A minibinder for a DinB-like domain-containing protein from Bacillales

The target has the sequence MKFSEDVLWNQLQDVRQFTLDVCDSVDEGQVHDVPKGFNNSVLWNVGHIILDQDMWFHYLIADDSEVPADYAKFFGYGTSPATWDAAPPSWSQLIERLRVQPDQLKNKFTGRLEEPLLRESELGMSTIGEVIPRTLYHEWYHLGYIQSIRRCLSVSSVG

The starting binder, a helical chain of 74 residues, is MSKADKMMEMLVEKLGKFIDPEIREIYQEKMKEVMEHFMKQLSKLSDEDKVYILSGIAKAVKKNKRKKKKKEKR

Structure prediction before any mutation:
């Protein structure tokens, strides 16, 4: 066996719990702040984590997204707080989606991880299960941004 | 430190090269802290499960490197 399915789901859920713990410690008054040198905010990174994971699981099996359609315009490729022309989803809405998403994906895809993808992947993925390592790395990547933004805001939060 | 641990550290360094130079040092420091957290979790896994996870990540990173042209990430 190339992998243990329960291990993959546990890793997805463990990474998400770390993200949730980080979010619980974030100053909610600062979730929109974009420090010098950054092009995004804590809130944007959280929305992007939610959207990217949803897209890769559903797009590659030619299925419909399970997040609201407007997430793409707020958190998709090429977006940032600077591009927004309307109010994004609230922090509490994003936290709720962060919390429920891993179980929703597990419920939908348990037992299906060895199924071949229905769409070609530029990232060289061949099965649904290979989405999990890809999305683990993506969440880690954006946790790096979240923690970096928080570090910069805590140092400069004199006023 | 295992071979898997060293591979993860190399991935953090490679990922940092795609980060805006202005914030790269802070990002790599924080990314290293994030990765260290998850290396403890990975250390509990069988070698086969670690290889599957890390190989999947390395494959995704390799494809992004060859396909990147825009400034935006995935």
């Amino acid at each position: 066996m190339k992998f243990s399915e329960d291990v993959l789901w546990n890793q997805l859920q463990d990474v998400r719990q770390f993200t949730l713990d980080v979010c619980d410690s974030v100053d909610e008054g600062q979730v929109h702040d974009v420090p010098k040198g950054f092009n995004n905010s804590v809130l944007w990174n959280v929305g992007h984590i939610i959207l990217d994971q949803d897209m890769w699981f559903h797009y590659l099996i030619a299925d419909d997204s399970e997040v609201p359609a407007d997430y793409a315009k707020f958190f998709g490729y090429g977006t940032s707080p600077a591009t927004w022309d309307a109010a994004p989803p609230s922090w509490s809405q994003l936290i709720e989606r962060l919390r429920v998403q891993p179980d929703q994906l597990k419920n939908k895809f348990t037992g299906r991880l060895e199924e071949p993808l229905l769409r070609e992947s530029e990232l060289g993925m061949s099965t649904i299960g290979e989405v999990i390592p890809r999305t683990l790395y993506h969440e880690w990547y954006h946790l790096g941004y979240i923690q970096s933004i928080r570090r910069c805001l805590s140092v400069s939060s004199v006023g | 430190m295992s071979k898997a641990d060293k591979m993860m550290e190399m991935l953090v360094e490679k990922l940092g090269k795609f980060i805006d130079p202005e914030i790269r040092e802070i990002y790599q420091e924080k990314m290293k802290e994030v990765m260290e957290h998850f290396m403890k979790q990975l250390s509990k896994l069988s070698d086969e499960d670690k290889v599957y996870i890390l190989s999947g990540i390395a494959k995704a990173v390799k494809k992004n490197k060859r396909k990147k042209k825009k400034k935006e990430k995935r």

The site centers on a target helix bearing the aromatic residues Tyr137, Trp140, Tyr141 and Tyr145. Around it lie the target's N-terminal region up to Phe18, a loop at Gly37 and Phe38, and a stretch from Glu122 to Arg134. All structures and outcomes here are computed, and none has been measured in a laboratory. Each candidate carries replacements in the binder and is compared with the template, the best design up to that point.

The predicted effect of I53L on binding is detrimental. Ile53, in the binder's third helix, rests against target Leu8, whereas leucine only grazes Leu8, Gln11 and Leu136. The binder's Val34 also loses target Trp140, and its Tyr52 loses Pro133. The two side chains are isomers, so the position appears to be sensitive to shape.

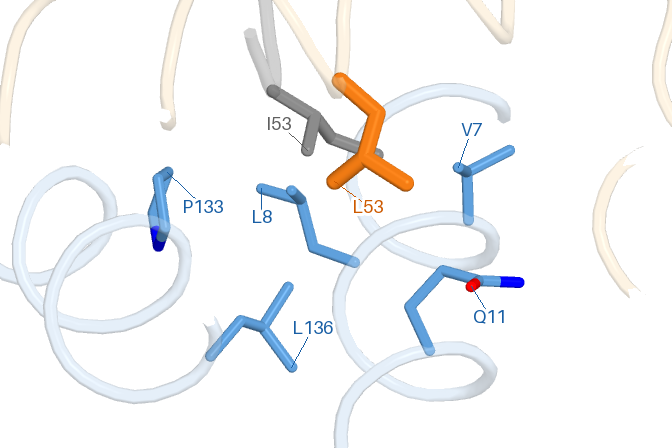
I53L near target Leu8, Gln11 and Leu136, with the old side chain in gray, the new one in orange and target residues in blue. Dashes in these pictures mark polar contacts in a single prediction; a bond that most other predictions lack is treated as absent in the text.

If we introduce G56D and K70R, we see much looser predicted binding. Gly56, in the third helix, just reaches target Pro133, and Lys70, in the fourth, lies against Tyr77. The candidate cannot be placed reliably on the target. Aspartate may crowd a spot where glycine needs almost no room, but its effect cannot be separated from that of the arginine.

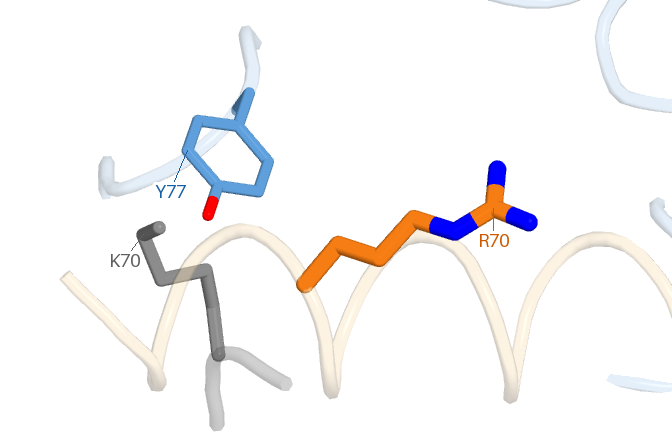
K70R beside target Tyr77, with the candidate laid onto the template's pose.

Relative to the template, Q41M with K63Q makes the modelled interaction much weaker. In the second helix, Met41 keeps glutamine's contact with target Asp14 and adds Val15. In the loop after the third helix, Gln63 keeps Leu123 but gives up Glu122, whose negative charge complements the original lysine. The binder's Phe38 and Tyr52 also part from target Phe18 and Pro133, respectively, so a local gain comes with losses elsewhere.

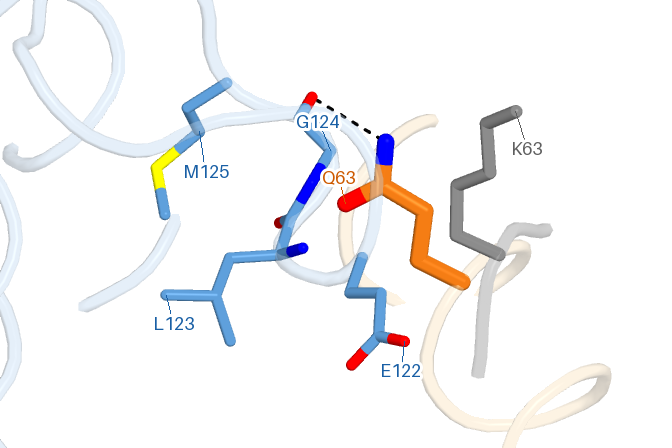
K63Q near target Glu122, Leu123 and Gly124.

The computed effect of I23L is strongly detrimental. Ile23, in the loop before the second helix, fits against target Gly37, Phe38 and Tyr145, and with leucine no dependable arrangement emerges. Isoleucine branches one carbon closer to the backbone, and this corner of the site may need bulk at just that point.

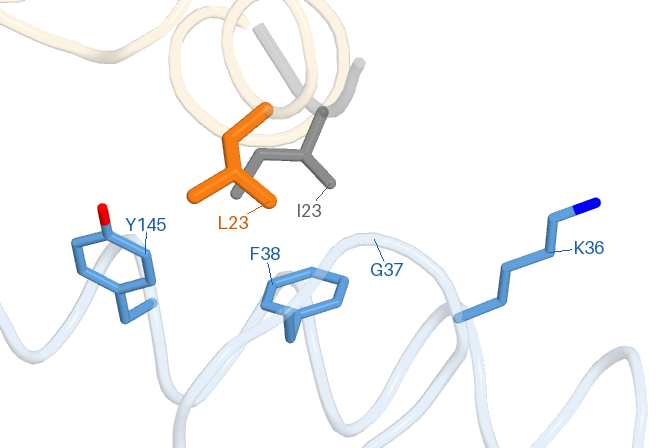
I23L near target Gly37, Phe38 and Tyr145, with the candidate laid onto the template's pose.

With V34M and R74W, we see far looser binding in the prediction. Val34, in the second helix, meets target Trp140 and Leu143, while the terminal Arg74 has no persistent partner. Methionine may be too long for the space that valine fills, but the candidate's placement is uncertain and either replacement could be responsible.

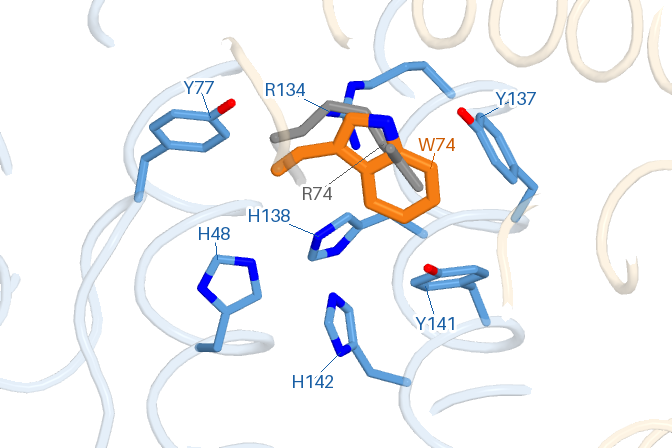
R74W with target residues including Tyr77, Tyr137 and Tyr141.

Compared with the template, I53E makes the predicted interaction much weaker. A carboxylate replaces the hydrocarbon that lies against target Leu8, and the complex loses its defined geometry. Burying a charge is generally costly. Taken with I53L, this suggests that the position needs both the nonpolar character and the shape of isoleucine.

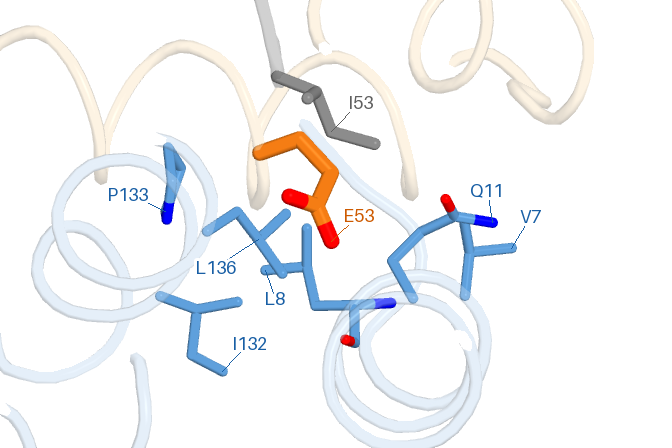
I53E near target Leu8, Pro133 and Leu136, with the candidate laid onto the template's pose.

F38R and D49E together have a very unfavorable effect on modelled binding, and leave the binder's position in doubt. Its Phe38, in the second helix, sits among target Val15, Phe18 and Trp140, a hydrophobic setting ill suited to arginine. Asp49, in the third helix, touches target Val7 and hydrogen bonds to the side chain and backbone of Ser4, a geometry that the longer glutamate may not reproduce. Either change could account for the loss.

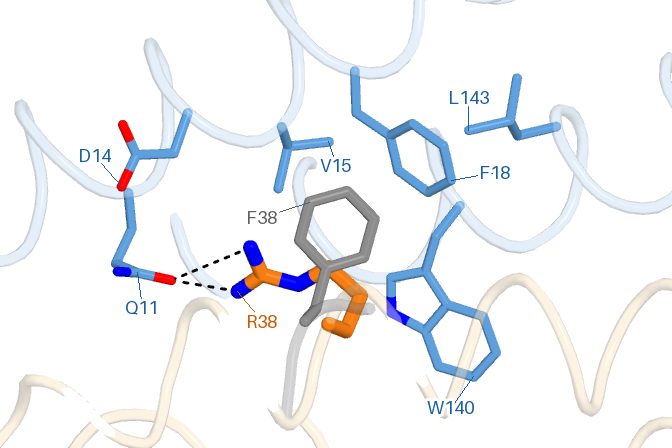
F38R among target Val15, Phe18 and Trp140.

If we introduce H37F, we expect much looser binding. His37, in the second helix, leans on target Phe18. Two phenyl rings might seem a natural pair, yet the prediction finds no convincing complex. The original contact does not explain why.

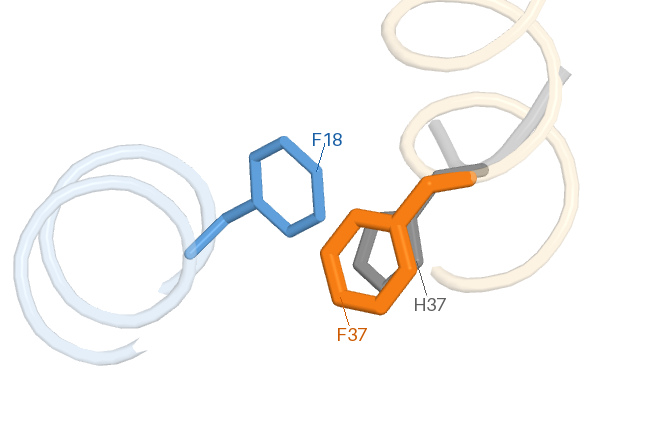
H37F beside target Phe18.

Relative to the template, I26A with K63R makes the computed interaction far weaker, with no trustworthy placement. Ile26, early in the second helix, covers target Ser148 and Arg151, and alanine would remove most of that surface. Arginine preserves the charge of Lys63 near target Glu122 and Leu123 but has a broader tip. Their separate effects are unknown.

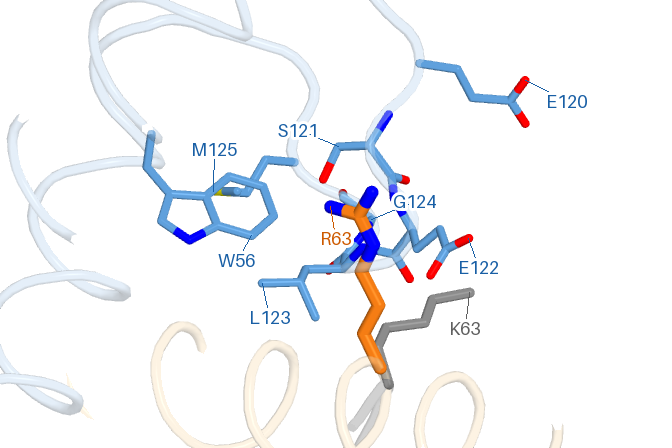
K63R near target Glu122 and Leu123, with the candidate laid onto the template's pose.

The predicted effect of M31A and H37Q is severely detrimental. Met31, in the second helix, lies across target Trp140 and Tyr141, where a flexible, sulfur-containing chain suits the rings and alanine would probably leave a gap. Glutamine also removes the ring that His37 presents to target Phe18. The resulting structure is too uncertain to show which matters more.

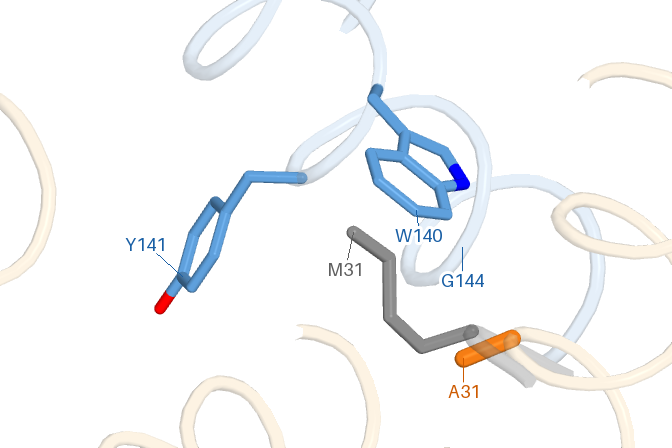
M31A near target Trp140, Tyr141 and Gly144.

When L15V and K59M are introduced, we see looser modelled binding. Val15, in the first helix, still reaches target Tyr137 and Tyr141, as leucine does. Met59, in the third helix, cannot form lysine's salt bridge to target Glu130 and only brushes Leu123. The lost ion pair is a plausible cause, although the smaller side chain at position 15 may contribute.

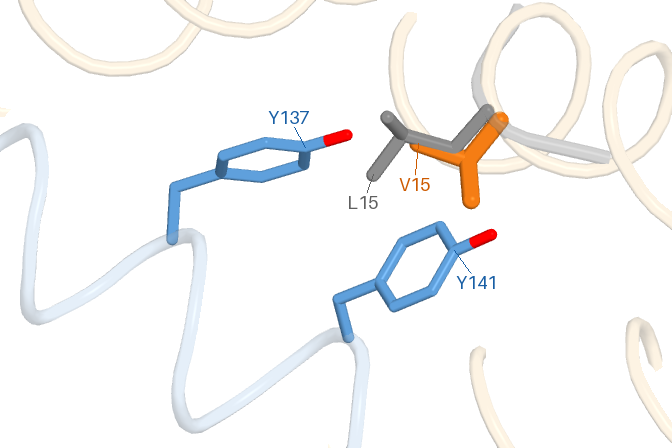
L15V beside target Tyr137 and Tyr141.

Against the template, H37L makes the predicted interaction much weaker. Leucine offers target Phe18 an aliphatic partner, but the binder again finds no well-defined position. Since phenylalanine also fares poorly on its own, histidine may supply a polarity or compact shape that these hydrophobic residues lack.

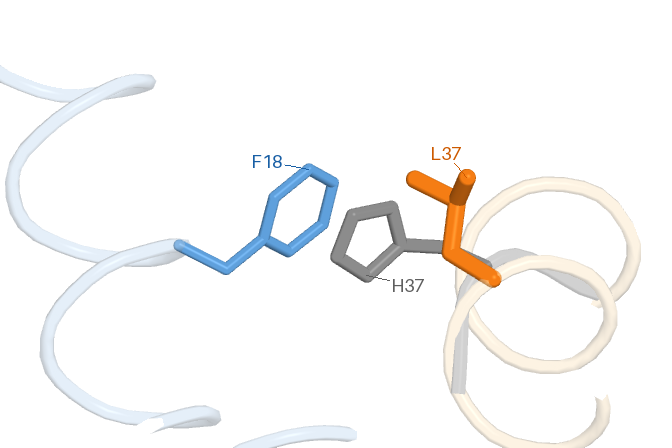
H37L beside target Phe18.

The computed effect of Y27F is strongly favorable. Tyr27, in the second helix, nestles against target Tyr141, Gly144 and Tyr145, and hydrogen bonds to the backbone of Tyr141. Phenylalanine keeps all the packing and gives up the hydrogen bond. A likely reading is that the hydroxyl costs more in crowding or lost hydration than its bond repays. This candidate becomes the template, and Phe27 is carried forward.

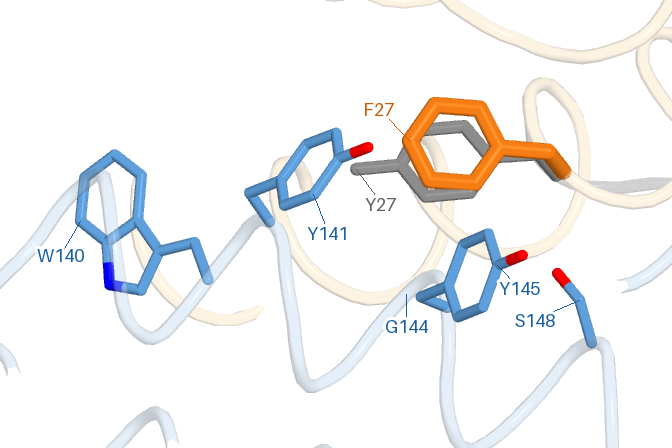
Y27F near target Tyr141, Gly144 and Tyr145.

If we add L15F and V34N to this template, we see far looser predicted binding. Phenylalanine enlarges the side chain facing target Tyr137 and Tyr141, while asparagine puts a polar amide where valine meets Trp140 and Leu143. That amide may be a poor match for its neighbors, but no reliable complex forms and the pair cannot be disentangled.

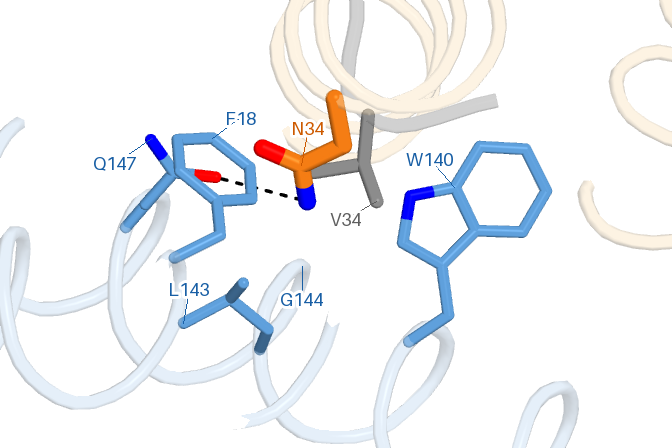
V34N near target Phe18, Trp140 and Leu143.

Relative to the template, V61L makes the modelled interaction neither stronger nor weaker. Both side chains contact target Tyr137 from the third helix, so there seems to be room for an extra carbon. The binder's Tyr52 gains a hydrogen bond to the backbone of target Gly129, without evident benefit. The template keeps Val61.

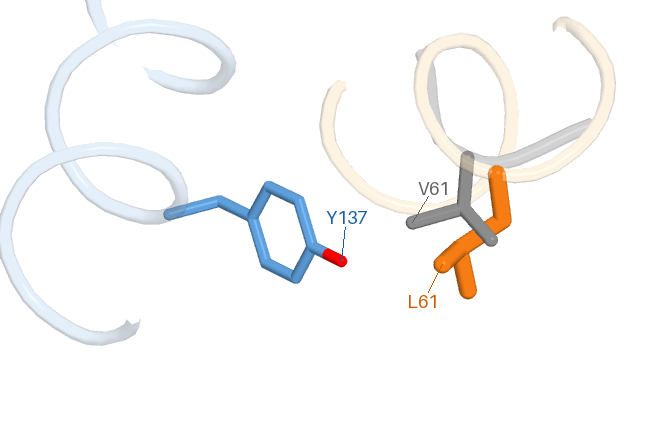
V61L beside target Tyr137.

The effect of Q41N and I57M on predicted binding is highly unfavorable, and the docking becomes uncertain. Gln41 only skims target Asp14 in this template, whereas Ile57, in the third helix, is lodged among Pro133, Tyr137 and Trp140. Trading its branched shape for a linear one is the more suggestive change, though it is not tested alone.

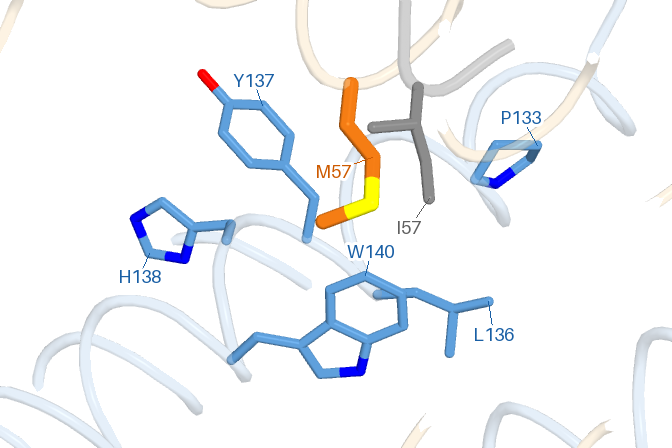
I57M near target Pro133, Tyr137 and Trp140, with the candidate laid onto the template's pose.

Introducing L42I gives much looser computed binding. Leu42, in the second helix, reaches target Trp140, while isoleucine loses that contact and only grazes Gln11. A new contact between the binder's Lys67 and target Leu123 does not compensate. Here the more distant branch of leucine appears necessary to reach the indole ring.

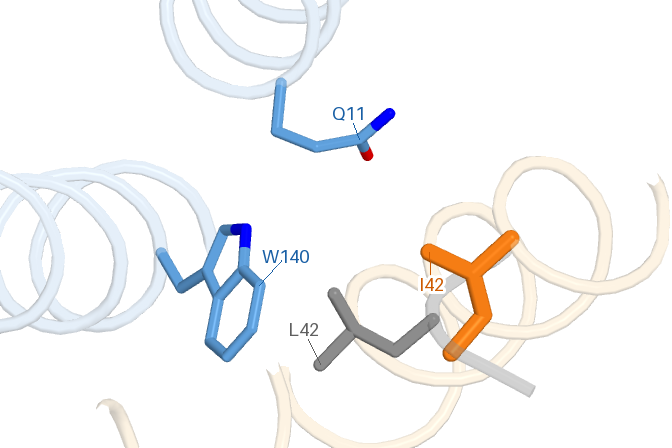
L42I near target Gln11 and Trp140.

Relative to the template, L15F with F18M makes the predicted interaction stronger. Phe15 retains leucine's partners, target Tyr137 and Tyr141, and offers them an aromatic surface. The binder's position 18, also in the first helix, has no lasting target contact before or after, while its Val34 gains a contact with the target's Phe18. Ring packing and an internal adjustment could both contribute, and neither replacement can be credited alone. The result does suggest that Phe15 was not by itself the cause of the loss seen with V34N. Both replacements are kept.

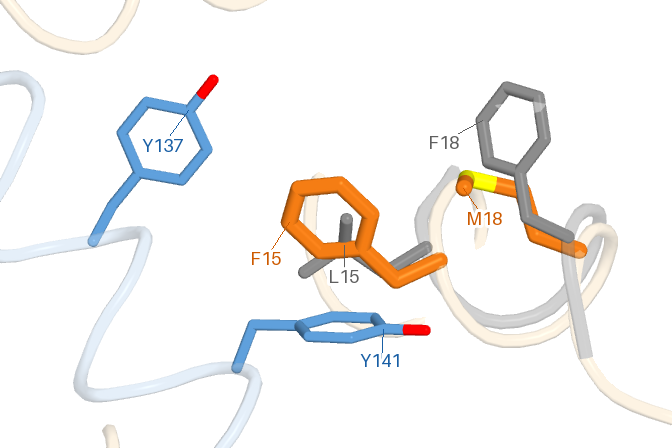
L15F and F18M, shown with target Tyr137 and Tyr141.

The best design therefore carries L15F, F18M and Y27F. It has a confidently modelled interface and is predicted to bind far better than the starting binder. Its sequence is MSKADKMMEMLVEKFGKMIDPEIREIFQEKMKEVMEHFMKQLSKLSDEDKVYILSGIAKAVKKNKRKKKKKEKR

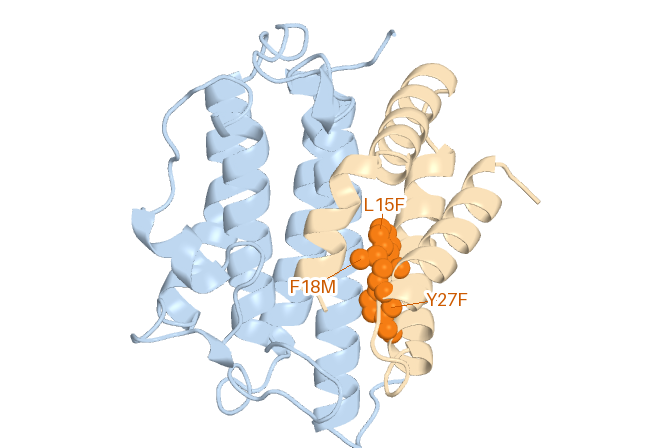
The whole final complex, with the target in pale blue, the binder in pale orange and the side chains that differ from the start as orange spheres.

The predictions favor a closely fitted, nonpolar cover for the target's aromatic helix. The clearest preference is for phenylalanine over tyrosine at binder position 27, against target Tyr141, Gly144 and Tyr145. Phe15, accompanied by Met18, suits target Tyr137 and Tyr141. Target Trp140 is surrounded by the binder's Met31, Val34, Met35, Phe38, Met39, Leu42 and Ile57, and every candidate that alters this group fares much worse, although only Leu42 is tested alone. Branching matters, with isoleucine preferred at positions 23 and 53 and leucine at 42, while position 61 accepts valine or leucine.

Around that core, the predictions favor keeping the binder's His37 against target Phe18. With less certainty, because the evidence comes from paired replacements, they also support its Asp49 at target Ser4, its Lys59 at Glu130 and its Ile26 over Ser148 and Arg151. They argue against putting charged or polar groups into the hydrophobic patches, shortening the side chains that cover them, and assuming that leucine and isoleucine are interchangeable.